A nanobody against an ABM domain-containing protein from Microbulbifer

The starting design is a nanobody that sits against a largely helical face of its target, an ABM domain-containing protein from Microbulbifer. All structures and binding outcomes here are model predictions, and experiments might show otherwise.

Target: MIYVLIEREIAPDMQSNYEQAARKLLNHAYRTVGFIEGQTYTAKENPLRRFTLSKWQSDLHWEHWYTSEERRGQMALLKPMLKEDERITILEAASE

Starting nanobody: EVQLVESGGGLVQAGGSLRLSCVASGIISDIEPIAWYRQPPGNERDWVATIGEDIIFYADSVKGRFTVSRDNAKNTLYLQMNSLEPEDTATYYCWDTYDDIWGQGTLVTVSS

Predicted structure:
Amino acid sequence: MIYVLIEREIAPDMQSNYEQAARKLLNHAYRTVGFIEGQTYTAKENPLRRFTLSKWQSDLHWEHWYTSEERRGQMALLKPMLKEDERITILEAASE
Amino acid sequence: EVQLVESGGGLVQAGGSLRLSCVASGIISDIEPIAWYRQPPGNERDWVATIGEDIIFYADSVKGRFTVSRDNAKNTLYLQMNSLEPEDTATYYCWDTYDDIWGQGTLVTVSS
Repeated sequence: MIYVLIEREIAPDMQSNYEQAARKLLNHAYRTVGFIEGQTYTAKENPLRRFTLSKWQSDLHWEHWYTSEERRGQMALLKPMLKEDERITILEAASE
Repeated sequence: EVQLVESGGGLVQAGGSLRLSCVASGIISDIEPIAWYRQPPGNERDWVATIGEDIIFYADSVKGRFTVSRDNAKNTLYLQMNSLEPEDTATYYCWDTYDDIWGQGTLVTVSS
């Protein structure tokens, strides 16, 4: 089991457009084999900063989704709405 | 591979209309969003609109004035620009955000 943290910053005045496009992306991820659950968060001090924490069955399931043409198409829709490229951090349970 | 060519730019008075075309030299699949951007003289490119498979997005500055459409039979996207303002003066580009392919641009000049 792994967790994937995705950080995005929405470009100015694009919050409504981002939310519509991000909802479409999430709907595709939700139906992907190996997706378990996810939650999206907003930074309290900056509503344009968005965080998604998702849980996946394995690295392989996440990689298949991450490199899929389906995700690429949805990310291409989001690309104009982002101030910069998304930041992705792959997490696993600590051995402590 | 795919090349994008914009056309339809020109000089128009404020309040006027223009229709720009973006013609693709190859097949663009439904999952490939195409965006319109514009670059005002001496400034950076600004996003105008994006057409995806089943959704279209517009920048707030052009909502209600600009309309994007697609003719799949001709591999062509259109940007209908109405109620043009001097601030709309720019070189307009189409961009395949999926394959990261830009057209060469077409100049629109809106005079007072």

Numbering is sequential along each chain, with no antibody scheme. The binder's CDR2 lies along the target from Asn17 to Lys24, CDR1 meets target Ala76 and Leu77, and CDR3 reaches target Arg72. Framework residues Tyr37 and Trp47 rest against target Pro80. Each design mutates the template, the best nanobody so far, and is compared with it.

Phe57Ala removes a CDR2 ring that nestles among target Asn17, Gln20, Ala21, Leu77 and Met81. Predicted affinity is far lower. The model cannot place the binder reliably, probably because a methyl group leaves this mostly nonpolar hollow unfilled.

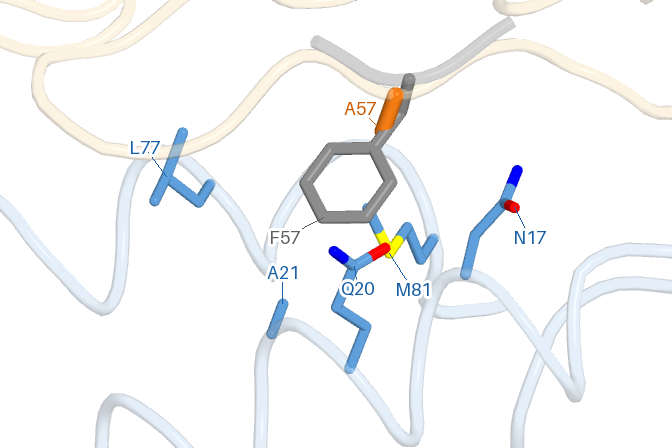
Phe57Ala beside target Asn17, Gln20, Ala21, Leu77 and Met81, with the old side chain gray, the new one orange and target residues blue. These views use one predicted model apiece and draw its polar contacts as dashes; the text counts only contacts that most of the models share.

Pro33Ala + Phe57Gln changes the same ring along with a CDR1 proline that touches target Ala76 and Leu77. The design comes out far behind in the prediction, with no trustworthy pose. Glutamine may be too polar for the hollow, though the two effects cannot be separated.

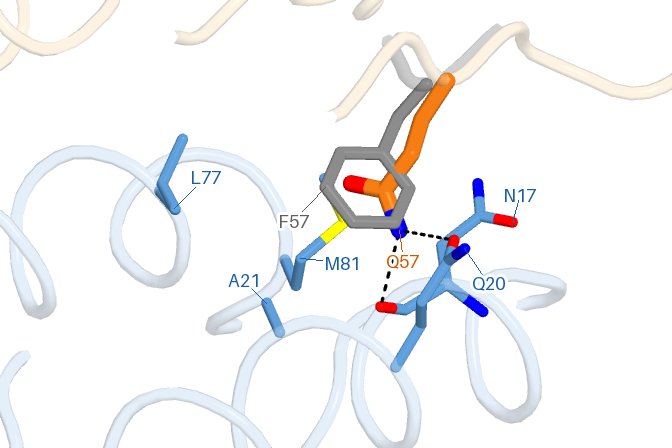
Phe57Gln with target Asn17, Gln20, Ala21, Leu77 and Met81.

Phe57Val + Tyr98Leu pairs a change in that hollow with one in CDR3, where Tyr98 lies against target Arg72, Gly73 and Ala76 and hydrogen-bonds to Arg72 through its backbone. Predicted affinity falls steeply, and the placement is uncertain. Both new residues are hydrophobic, so hydrophobicity alone apparently cannot replace the two rings.

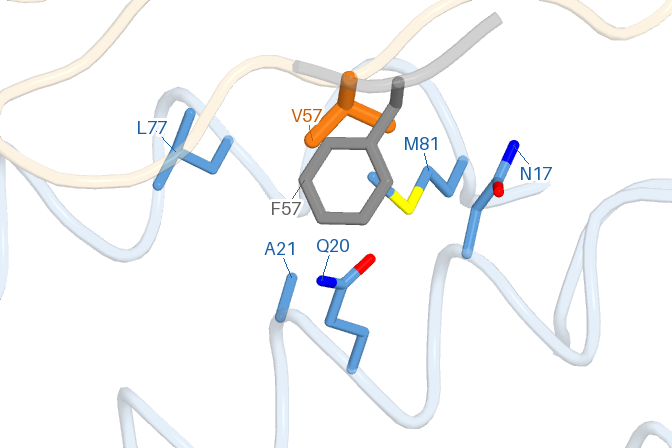
Phe57Val with target Asn17, Gln20, Ala21, Leu77 and Met81.

Ile55Phe enlarges a CDR2 side chain resting on target Lys24 and Leu77. The prediction puts it far behind. No dependable pose emerges; the rigid ring may fit poorly where the branched chain sat.

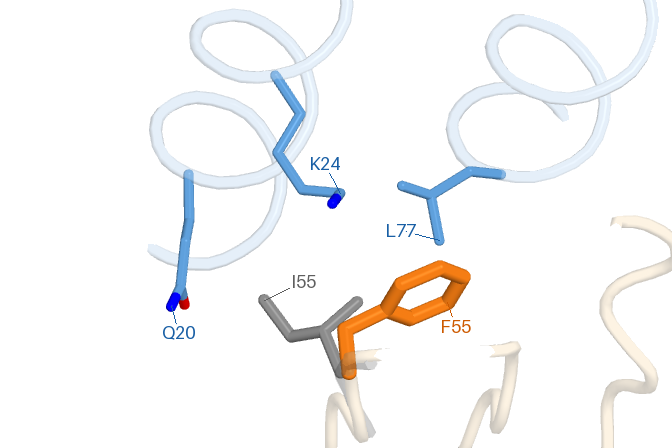
Ile55Phe with target Gln20, Lys24 and Leu77.

Pro33Asn puts an amide in place of the proline against target Ala76 and Leu77. Predicted affinity is much lower, again without a credible pose. Those nonpolar side chains offer no hydrogen bonds, which would make a polar group costly to bury.

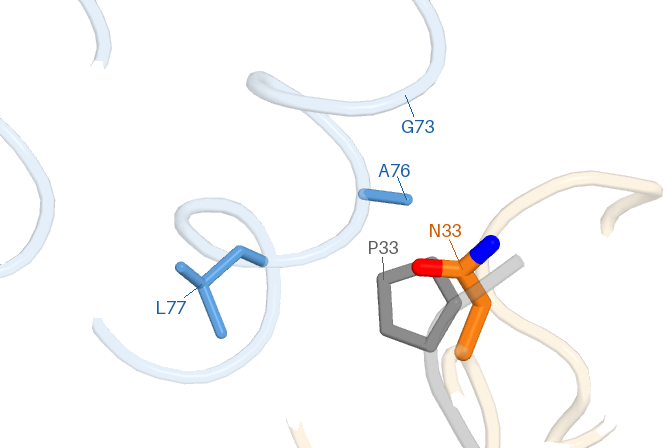
Pro33Asn with target Gly73, Ala76 and Leu77.

Thr97Val removes a CDR3 hydroxyl. The threonine hydrogen-bonds to the backbone of target Ala76 and touches that residue and Pro80. Predicted affinity is essentially unchanged, and the starting design remains the template. Valine keeps only the nonpolar contact with Ala76, suggesting that the hydrogen bond adds little.

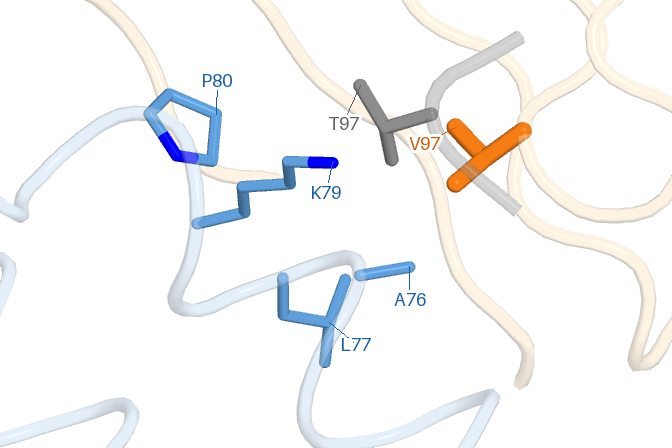
Thr97Val with target Ala76, Leu77, Lys79 and Pro80.

Pro33Val + Thr97Ala alters both of these neighbors of target Ala76. The design comes out ahead in the prediction and becomes the template. Val33 meets target Gly73 and Leu77, and the Ala97 backbone hydrogen-bonds to target Arg72. Binder Trp47 gains target Met81, binder Ile55 gains Gln20, and binder Trp95 moves from Lys79 to Ala76. Compact nonpolar residues may let the loops settle better on the helix, but neither mutation can be credited alone.

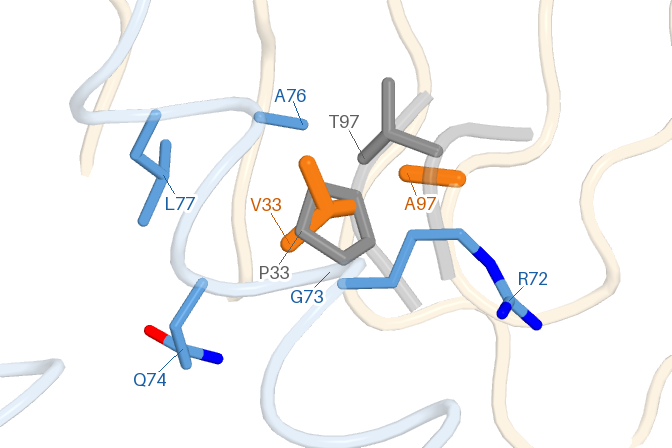
Thr97Ala and Pro33Val with target Arg72, Gly73, Gln74, Ala76 and Leu77, the old binder laid onto the new pose.

Glu32Lys reverses the charge of a CDR1 residue with no lasting target contact. Predicted affinity is higher, and the mutation is kept. The lysine only grazes target Glu70, while binder Tyr98 gains a hydrogen bond to that glutamate. A positive charge probably suits the neighborhood of target Glu69 and Glu70 better than a negative one, even without direct pairing.

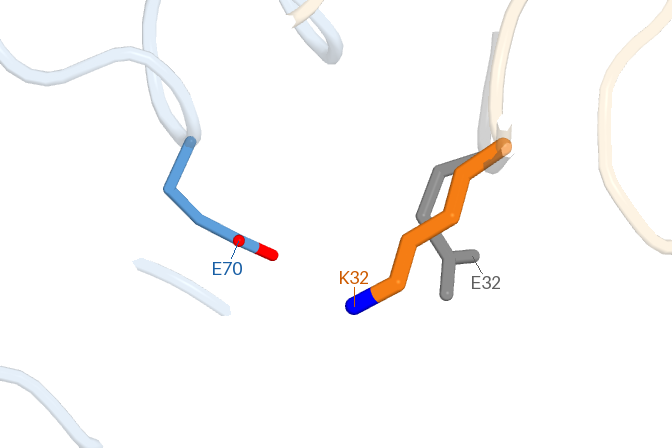
Glu32Lys with target Glu70.

Asp54Tyr + Trp95Arg replaces a CDR2 aspartate salt-bridged to target Lys24 and the tryptophan on target Ala76. This design falls far behind in the prediction. Neither new residue holds a contact, and binder Ala97 loses its hydrogen bond to target Arg72. The missing salt bridge is a plausible cause, as is an added positive charge facing a helix that carries Arg72 and Lys79.

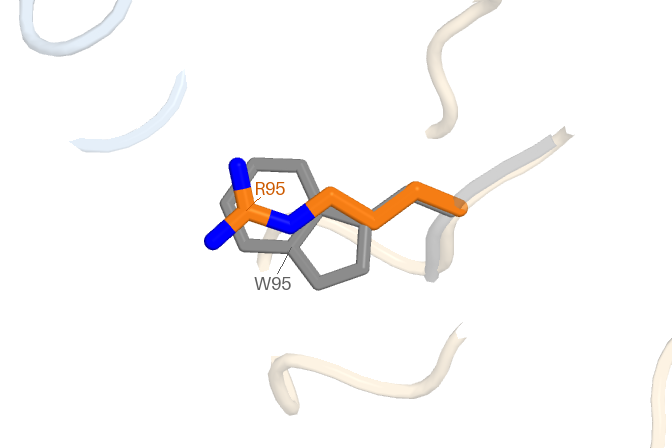
Trp95Arg, the old binder laid onto the new pose, with no target residue close enough to draw.

Ala97Phe + Asp100Tyr introduces rings at two CDR3 positions that meet target Arg72, the alanine through its backbone and the aspartate by lying against it. Predicted affinity drops sharply. Phe97 reaches target Ala76 and Pro80, but its backbone bond is gone, Tyr100 finds no partner, and binder Tyr98 lets go of target Glu70. The bulk may displace the loop, and losing an acid near Arg72 may also matter.

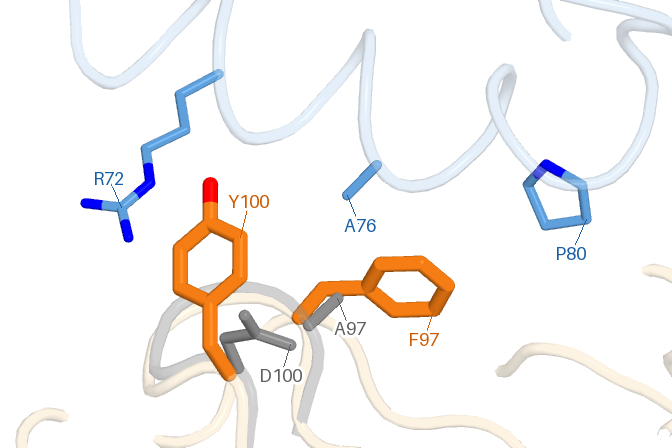
Ala97Phe and Asp100Tyr with target Arg72, Ala76 and Pro80, the old binder laid onto the new pose.

Asp54Gln + Ile55Asp shifts the acid that pairs with target Lys24 along by one position, displacing the isoleucine on target Gln20 and Lys24. The design comes out behind in the prediction. Asp55 takes over the salt bridge but loses Gln20, and Gln54 makes no stable contact. Restoring the charge pair seemingly does not repay the loss of nonpolar surface.

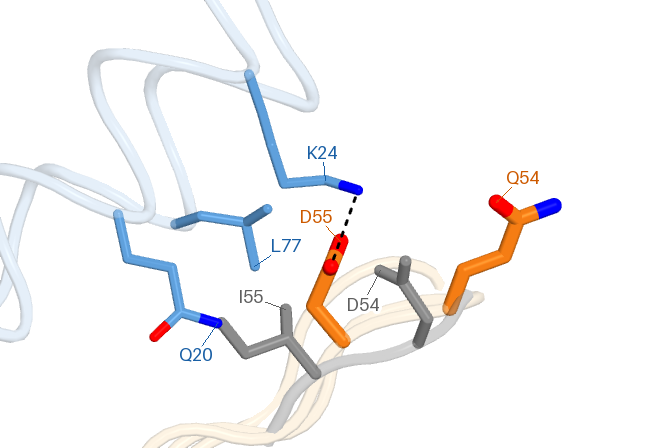
Ile55Asp and Asp54Gln with target Gln20, Lys24 and Leu77.

Thr50Ser + Trp95Asp trims a CDR2 threonine touching target Leu77 and exchanges the tryptophan on target Ala76 for an acid. Predicted affinity rises, making this the new template. Ser50 merely brushes target Leu77 and Pro80, and Asp95 has no steady partner. Elsewhere, binder Lys32 forms a salt bridge with target Glu69, binder Val33 gains Ala76 and binder Trp47 regains Met14, although the hydrogen bonds from Ala97 to target Arg72 and from Tyr98 to target Glu70 disappear. Less bulk may let the binder reseat itself; each mutation's share is unknown.

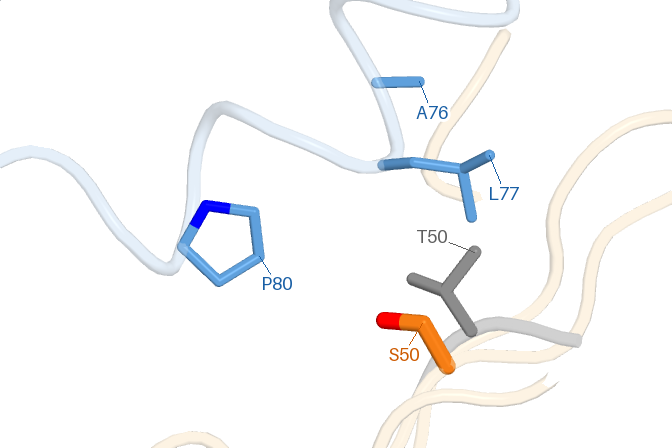
Thr50Ser with target Ala76, Leu77 and Pro80.

Asp54Arg + Phe57Leu changes both the partner of target Lys24 and the ring in the hollow. The prediction places it far behind. Arg54 holds no contact, and Leu57 retains only target Gln20 and Met81. Repulsion from the lysine and an underfilled hollow could both contribute.

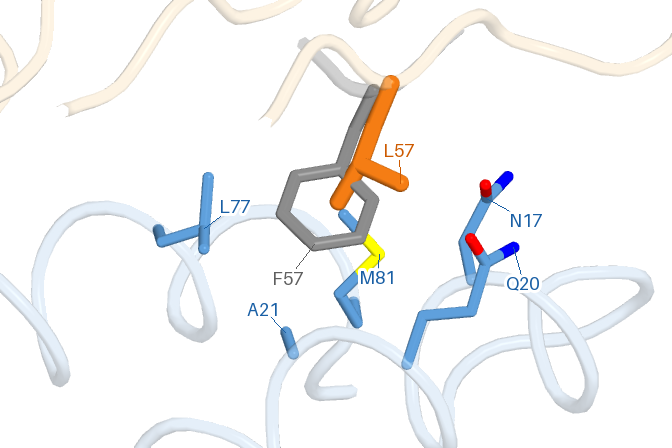
Phe57Leu with target Asn17, Gln20, Ala21, Leu77 and Met81.

Ile55Arg puts a long, charged side chain where isoleucine meets target Gln20 and Lys24. Predicted affinity is far lower, and the model settles on no convincing pose. Arginine likely crowds the site while bringing a like charge next to the lysine.

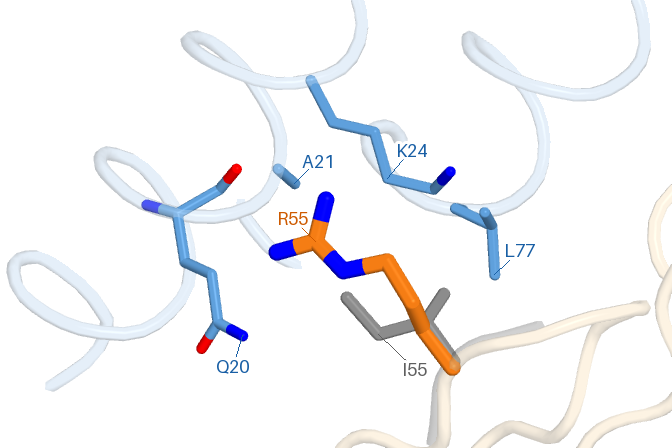
Ile55Arg with target Gln20, Ala21, Lys24 and Leu77, the variant laid onto the earlier design's pose.

Ile51Leu reshapes a CDR2 residue that only skims target Leu77. The design comes out about level in the prediction and is not carried forward. Leucine makes the same faint contact. Binder Lys32 loses its salt bridge to target Glu69, hinting that this particular pairing is dispensable.

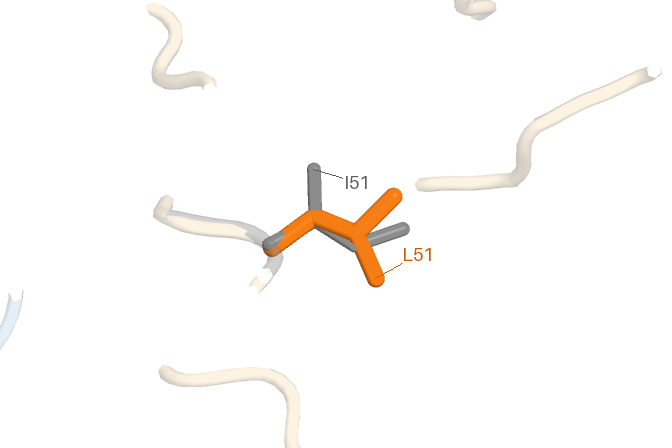
Ile51Leu, with no target residue close enough to draw.

Ile55Phe returns on the current template, where the isoleucine touches target Gln20 and Lys24. Predicted affinity is lower, though by less than before. The ring lies on target Lys24 and Leu77, giving up Gln20, while binder Val33 loses Leu77. It may intrude on its neighbors, consistent with a site better shaped for isoleucine.

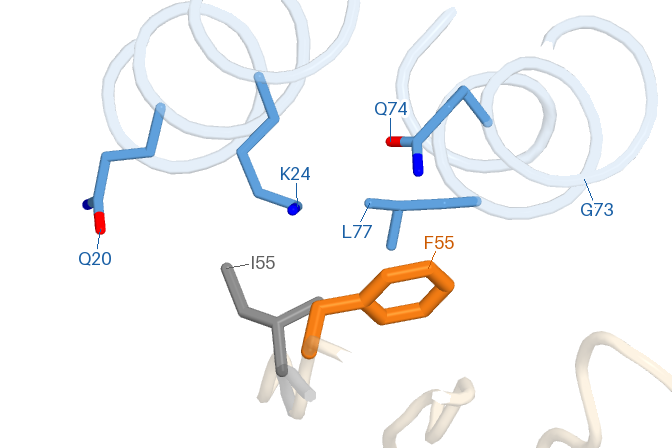
Ile55Phe with target Gln20, Lys24, Gly73, Gln74 and Leu77.

Ala97Phe + Tyr98Asp replaces an alanine now in light contact with target Ala76 and the tyrosine on target Arg72 and Gly73. The design comes out far behind in the prediction. Phe97 again reaches target Ala76 and Pro80, but Asp98 engages nothing, and binder Asp99 loses its salt bridge to Arg72. The pair appears to loosen the loop's hold on that arginine.

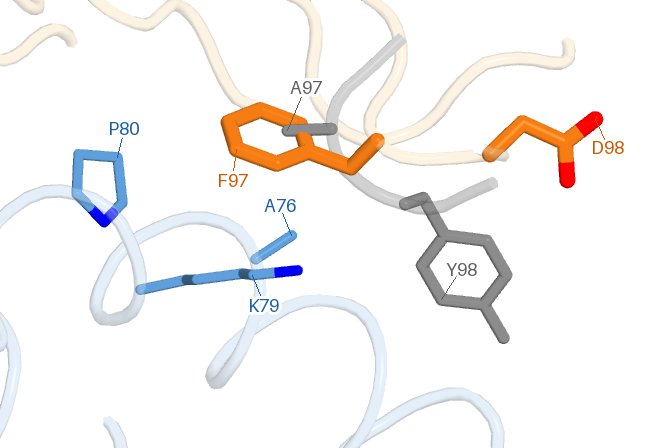
Tyr98Asp and Ala97Phe with target Ala76, Lys79 and Pro80, the old binder laid onto the new pose.

The best design overall carries Glu32Lys + Pro33Val + Thr50Ser + Trp95Asp + Thr97Ala. It comes out far ahead of the starting design in the prediction, and its interface is modelled with confidence.

Final nanobody: EVQLVESGGGLVQAGGSLRLSCVASGIISDIKVIAWYRQPPGNERDWVASIGEDIIFYADSVKGRFTVSRDNAKNTLYLQMNSLEPEDTATYYCDDAYDDIWGQGTLVTVSS

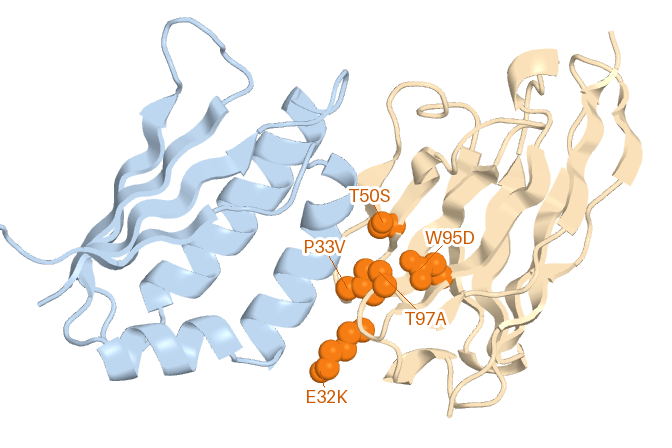
The final complex, target pale blue and binder pale orange, with side chains that differ from the start as orange spheres.

Against this target, the predictions favor a nonpolar center bordered by complementary charges. At the center, binder Phe57 fills the hollow formed by target Asn17, Gln20, Ala21, Leu77 and Met81, and binder Ile55 covers target Gln20 and Lys24. A compact nonpolar residue such as valine suits binder position 33, against target Gly73, Ala76 and Leu77. Binder Trp47 lies over target Met14, Pro80 and Met81, and the binder's Tyr58 backbone bonds to target Asn17, though neither was varied.

At the border, the favored arrangement has binder Asp54 facing target Lys24, binder Lys32 near target Glu69 and Glu70, and binder Tyr98 and Asp99 holding target Arg72. Smaller side chains at binder positions 50, 95 and 97 accompany predicted gains, always in paired changes. The predictions argue against shrinking Phe57, placing asparagine at 33, or putting a ring or a charge at 55. With less certainty, since these changes came with others, they also disfavor removing the acid at 54, replacing Tyr98, or adding a ring at 97.